The target was an NAD(P)-dependent oxidoreductase from Streptomyces, possibly a single domain of the enzyme. Its binding site combined helices, strands and loops, with hydrophobic patches lying beside polar and acidic side chains. The binder was a nanobody. Every structure here was computed, and every effect reflects a model's assessment of the interface rather than a measurement.

Target sequence: MSDTTPEPTTVTVIGLGNLGQVLARTFLDQGHKVTVWNRSPGKADELVARGATLAATPADAIAASDLVVICVLDYTAVRDLLTPAVGTLAGRVVVNVTSGIPDAARELGTWITGHGAAYVDGAVYAIPQTIGSPEAFVLYSGDEDAFGRYRTLLETLGRVEFVGSDAGLAAVYDVALLSGMYGMFAGFFQTVAVGGGGRAAGGGGAPPPPGAGRGG

Starting nanobody: QVQLVESGGGLVQAGDSLRVSCAGSGFFSSLKIMGWFRQAPGKEREFVASISRHGITNYADSVRGRFTISRDNAESMMYLQMNSLKPEDTAVYYCAATEFLIIGLGKPSYYEYWGQGTQVTVSS

Numbering runs sequentially along each chain, without an antibody scheme. Edits always refer to the nanobody, and each variant was built on and compared with the baseline, the best design up to that point.

With I33->L + S52->R, in CDR1 and CDR2, the modelled interface deteriorated. R52 formed a salt bridge with the target's D174 and lay against its L178, but the binder's residues 33 and 105 both let go of that leucine. The new charge pair may not have repaid the lost hydrophobic packing.

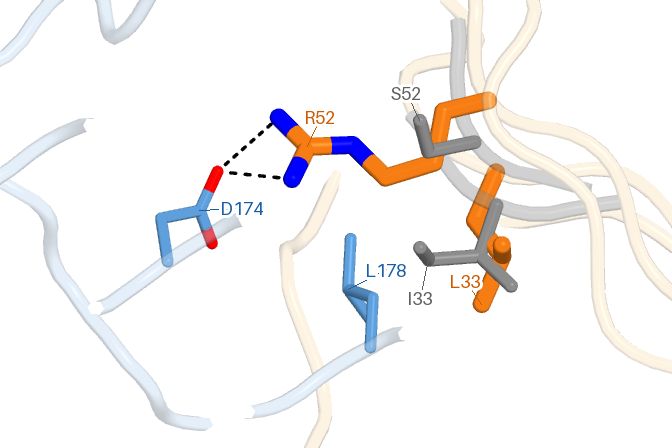
S52->R and I33->L near the target's D174 and L178, with old side chains in gray, new ones in orange and target residues in blue. Here and below, any dashes link polar atoms that lie close in one sampled model; only those that persist from model to model count as bonds in the text.

S29->Y + I56->E + Y113->S, one edit in each CDR, was far less likely to bind, by the model, which could not place it reliably. I56 had rested on the target's D174, V175, L178 and S179. Glutamate would put like charge beside D174, a plausible problem, though the other edits may have contributed.

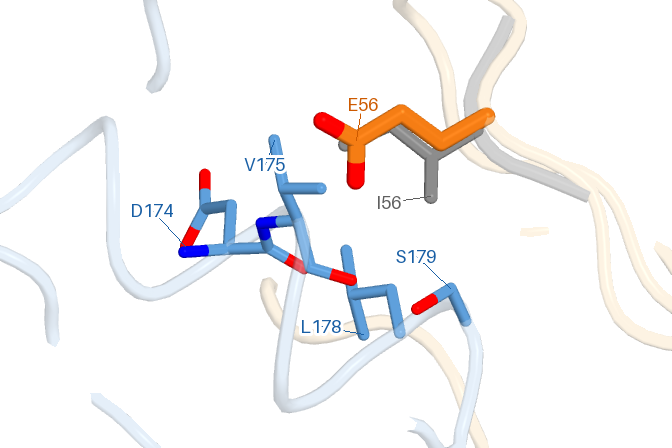
I56->E, with the variant laid onto the earlier design's pose, beside the target's D174, V175, L178 and S179.

S29->A + I103->L + Y110->D brought a large predicted loss. A29 still touched the target's L73. In CDR3, L103 kept the target's Y125 and L177 but traded F137 and V192 for Y182, while D110 set a charge against the target's hydrophobic I127. The binder's L105 also left L178. No single cause could be separated out.

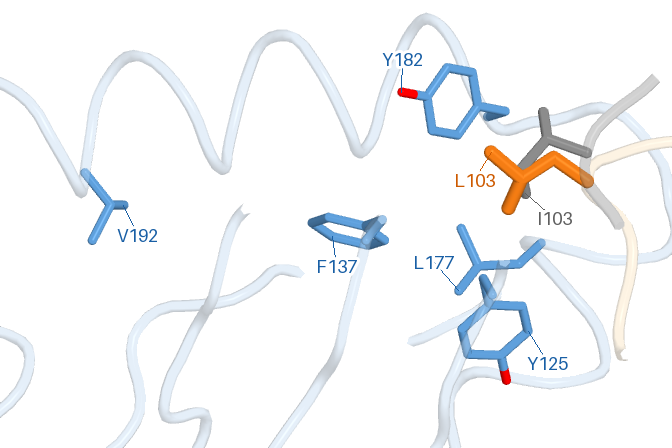
I103->L among the target's Y125, F137, L177, Y182 and V192.

K32->L, in CDR1, came out far ahead in the prediction and became the baseline. Leucine lay against the target's S99 as lysine had, and the binder's R53 gained a hydrogen bond to the S99 backbone. Lysine had no salt bridge here, so leucine probably offered similar packing without the cost of burying a charge.

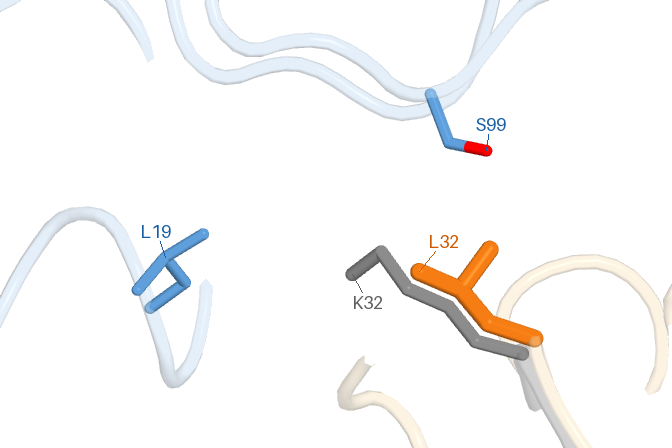
K32->L with the target's L19 and S99.

For H54->S + N58->V, both in CDR2, the model predicted a much weaker binder and found no trustworthy pose. H54 had covered the target's G100 and I101, and N58 had met its S179. Serine offers less surface than histidine and valine lacks asparagine's polar amide, so either edit could have mattered.

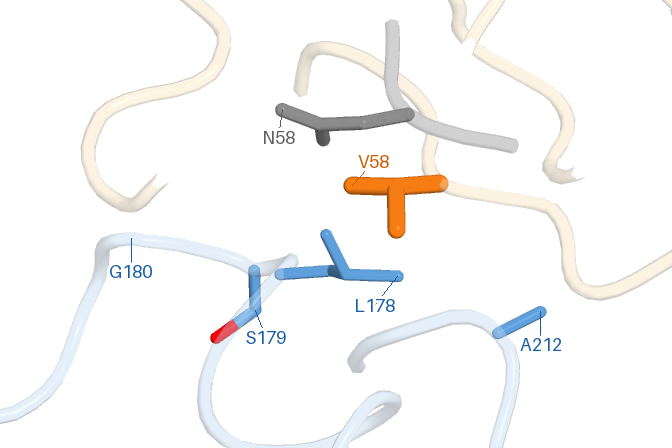
N58->V with the target's L178, S179, G180 and A212.

R53->K + I103->L improved the modelled interface, and both edits were carried forward. In CDR2, K53 kept the hydrogen bond to the target's L73 backbone and dropped the one to S99, which the binder's H54 now touched. L103 retained the target's Y125, F137 and L177. These modest changes did not clearly explain the gain, but leucine at 103 was evidently acceptable in this setting.

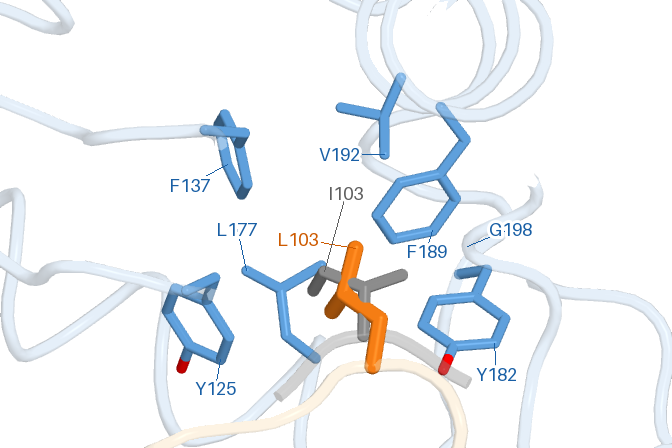
I103->L with target residues including Y125, F137 and L177.

S30->K + L105->R fell far behind in the prediction. Residue 30, in CDR1, only grazed the target's L73 before and after. In CDR3, L105 had packed against the target's L178, whereas arginine found no lasting partner. The binder shifted, and its N58 gained hydrogen bonds to the target's backbone, apparently too little to offset the loss.

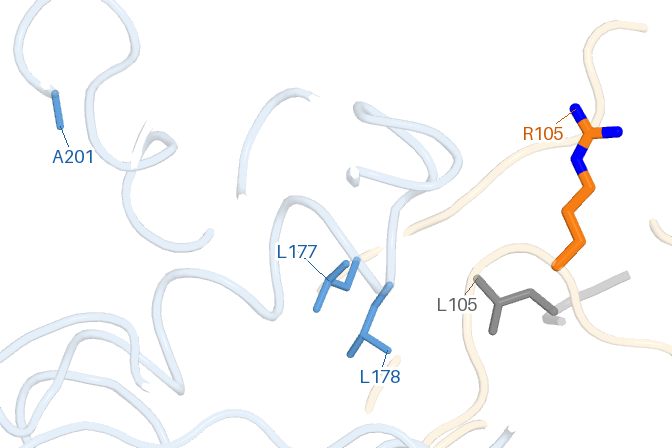
L105->R near the target's L177, L178 and A201.

Y59->N + I102->W was expected to be a much weaker binder. Residue 59, in CDR2, had no stable contact in either form. In CDR3, tryptophan pressed on the target's Y125 and A126, which isoleucine had only brushed. The binder moved, however, and its L32, I56 and F100 lost the target's S99, D174 and L19, respectively.

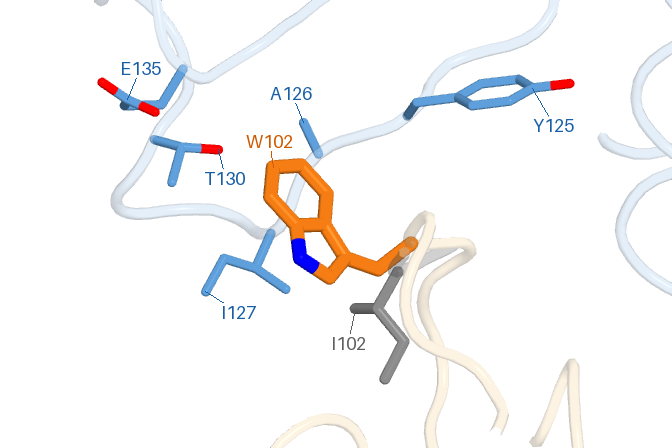
I102->W with the target's Y125, A126, I127, T130 and E135.

I102->S alone also gave a large predicted loss. Serine merely skimmed the target's L177, and the pose shifted in a similar way, again pulling the binder's L32 off S99 and its I56 off D174. With both a larger and a smaller replacement faring poorly, isoleucine may have been holding CDR3 in shape despite its light contact with the target.

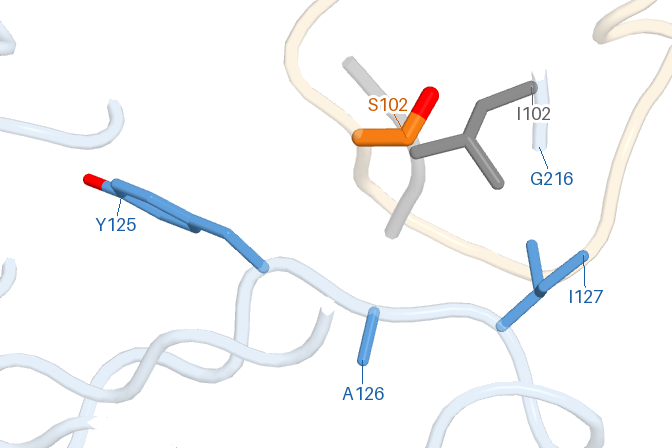
I102->S with the target's Y125, A126, I127 and G216.

S29->A by itself left the prediction essentially unchanged and was not kept. Alanine sat against the target's L73 just as serine had, suggesting that the hydroxyl was dispensable. As the pose shifted, the binder's F27 reached L73 and its H54 left the target's S99.

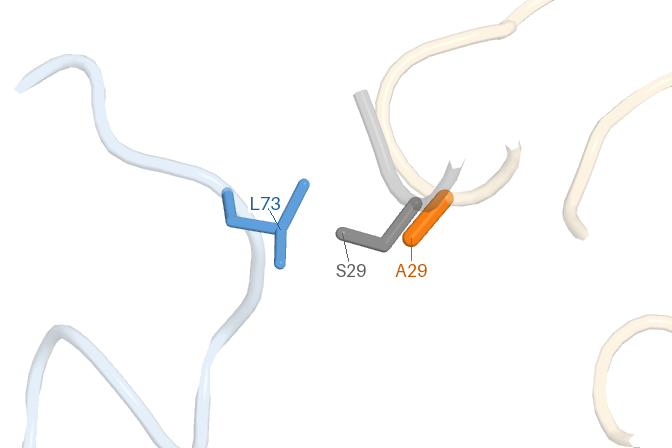
S29->A beside the target's L73.

The modelled interface deteriorated sharply with L105->Y + Y113->F, both in CDR3. Y105 lost leucine's hold on the target's L178, and F113 lost a faint contact with its N18. The shifted binder made new hydrogen bonds through N58 and E112, yet tyrosine, like arginine before it, seemed a poor substitute for a compact aliphatic side chain at 105.

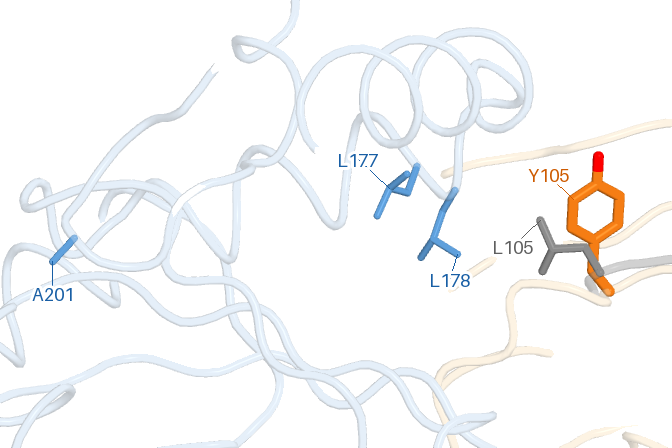
L105->Y near the target's L177, L178 and A201.

I56->D + Y113->K was much less likely to bind, by the model. D56 kept only the target's V175, giving up D174, L178 and S179, while K113 no longer brushed the target's N18. Lost hydrophobic surface and repulsion from D174 would fit both acidic replacements at 56, although each came with an edit at 113.

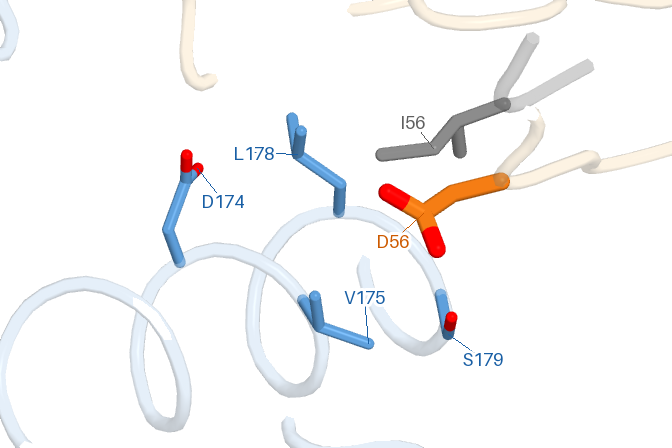
I56->D with the target's D174, V175, L178 and S179.

E112->Q, in CDR3, came out about level in the prediction, so the baseline stood. Glutamate had lightly touched the target's N18 and P128, and glutamine, in a shifted pose, grazed only N18. The charge at this peripheral position appeared to matter little.

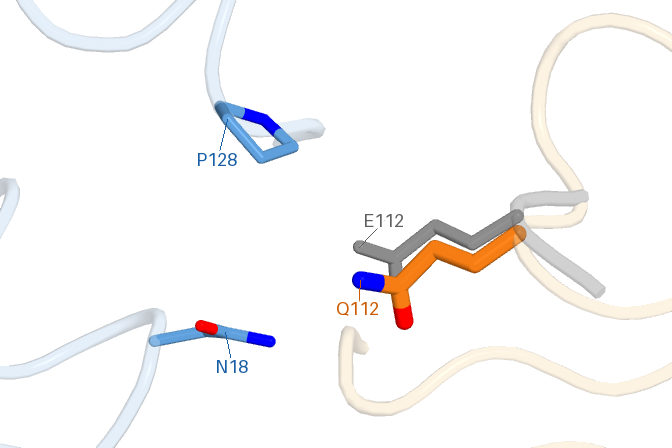
E112->Q near the target's N18 and P128.

S29->A + G104->P + E112->Q produced a predicted gain, and all three edits entered the baseline. A29 stayed on the target's L73 and Q112 near its N18. In CDR3, P104 brushed the target's R199 where glycine had brushed A201, and the binder's F100 gained the target's I127 as the pose shifted. Since the other two edits had been neutral individually, proline stiffening the loop was a plausible explanation, but it was never tried alone.

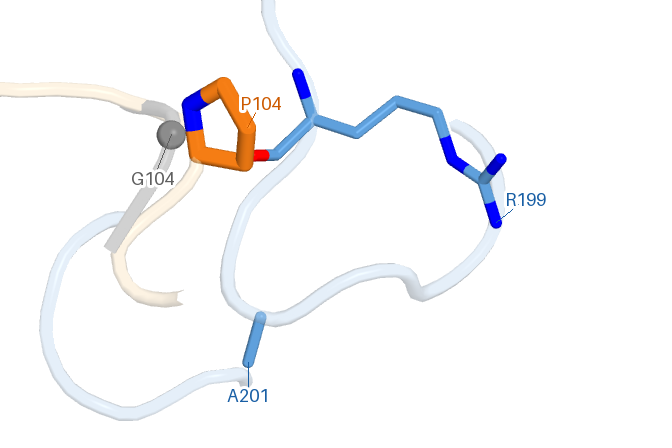
G104->P near the target's R199 and A201.

With S50->E + I56->A + L101->K, the design dropped far behind in the prediction. In CDR3, K101 kept the backbone hydrogen bond to the target's A126, reached A123 and V124, and formed a salt bridge with D174. In CDR2, however, A56 retained only the target's L178, and E50 placed a charge against that same leucine. Those costs may have outweighed the salt bridge, or the lysine may itself have been too buried.

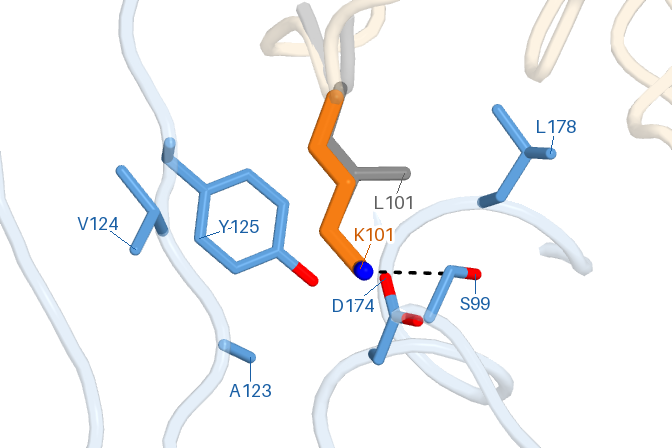
L101->K with the target's S99, A123, V124, Y125, D174 and L178.

N58->I + L103->N was expected to bind far more weakly. I58 spread across the target's L178, S179 and G180. N103 hydrogen-bonded to the target's Y182 but left Y125, and in the shifted pose the binder's H54 lost its hydrogen bond to S99 and its contact with G100. A polar amide probably suited the hydrophobic patch at 103 poorly, though the edit at 58 could share the blame.

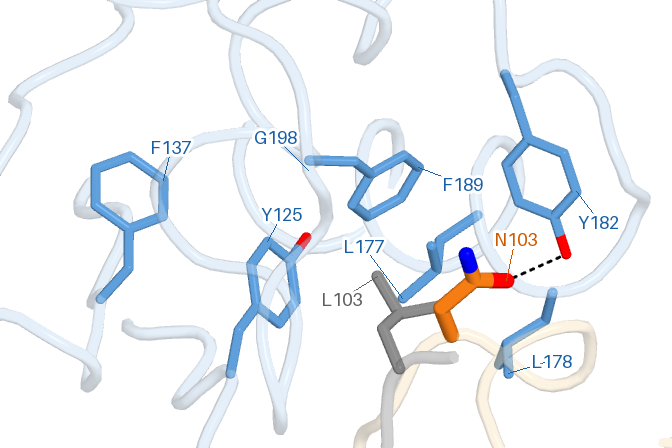
L103->N with target residues including Y125, L177 and Y182.

The best design overall carried S29->A + K32->L + R53->K + I103->L + G104->P + E112->Q. It had a confidently modelled interface and was predicted to be a much stronger binder than the start.

Final nanobody: QVQLVESGGGLVQAGDSLRVSCAGSGFFASLLIMGWFRQAPGKEREFVASISKHGITNYADSVRGRFTISRDNAESMMYLQMNSLKPEDTAVYYCAATEFLILPLGKPSYYQYWGQGTQVTVSS

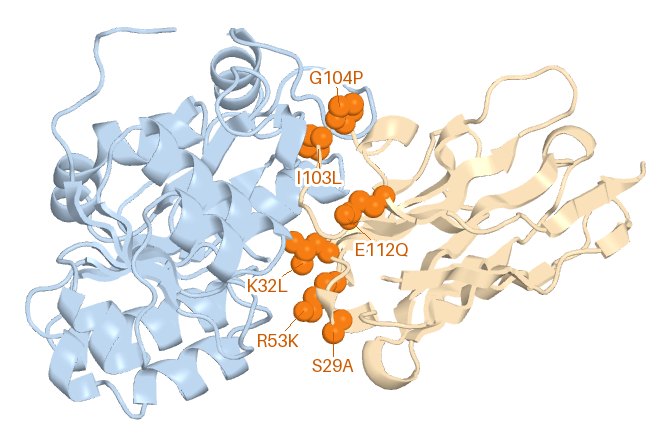
The final complex, with the target in pale blue, the binder in pale orange and side chains that differ from the start as orange spheres.

For this target, the predictions favor hydrophobic cover anchored by a few hydrogen bonds. The binder's I33, I56 and L105 gather around the target's L178, its L101 and L103 meet Y125, and its F100 lies across N18, L19, I127 and P128. Leucine at 32, against the target's S99, has the clearest individual support. The polar anchors run from the binder's K53 to the L73 backbone, H54 to S99, E99 to N18, and the L101 backbone to that of A126.

The predictions also favor keeping isoleucine at 102 and, less certainly, asparagine at 58 and proline at 104. Position 29 accepts serine or alanine, and 112 glutamate or glutamine. The model disfavored variants with acidic or small residues at 56, asparagine at 103, or arginine or tyrosine at 105, though all of these came with other edits. Above all, it argues against trading hydrophobic packing for polar contacts: neither salt bridge to the target's D174 brought a predicted gain when cover around L178 was disturbed.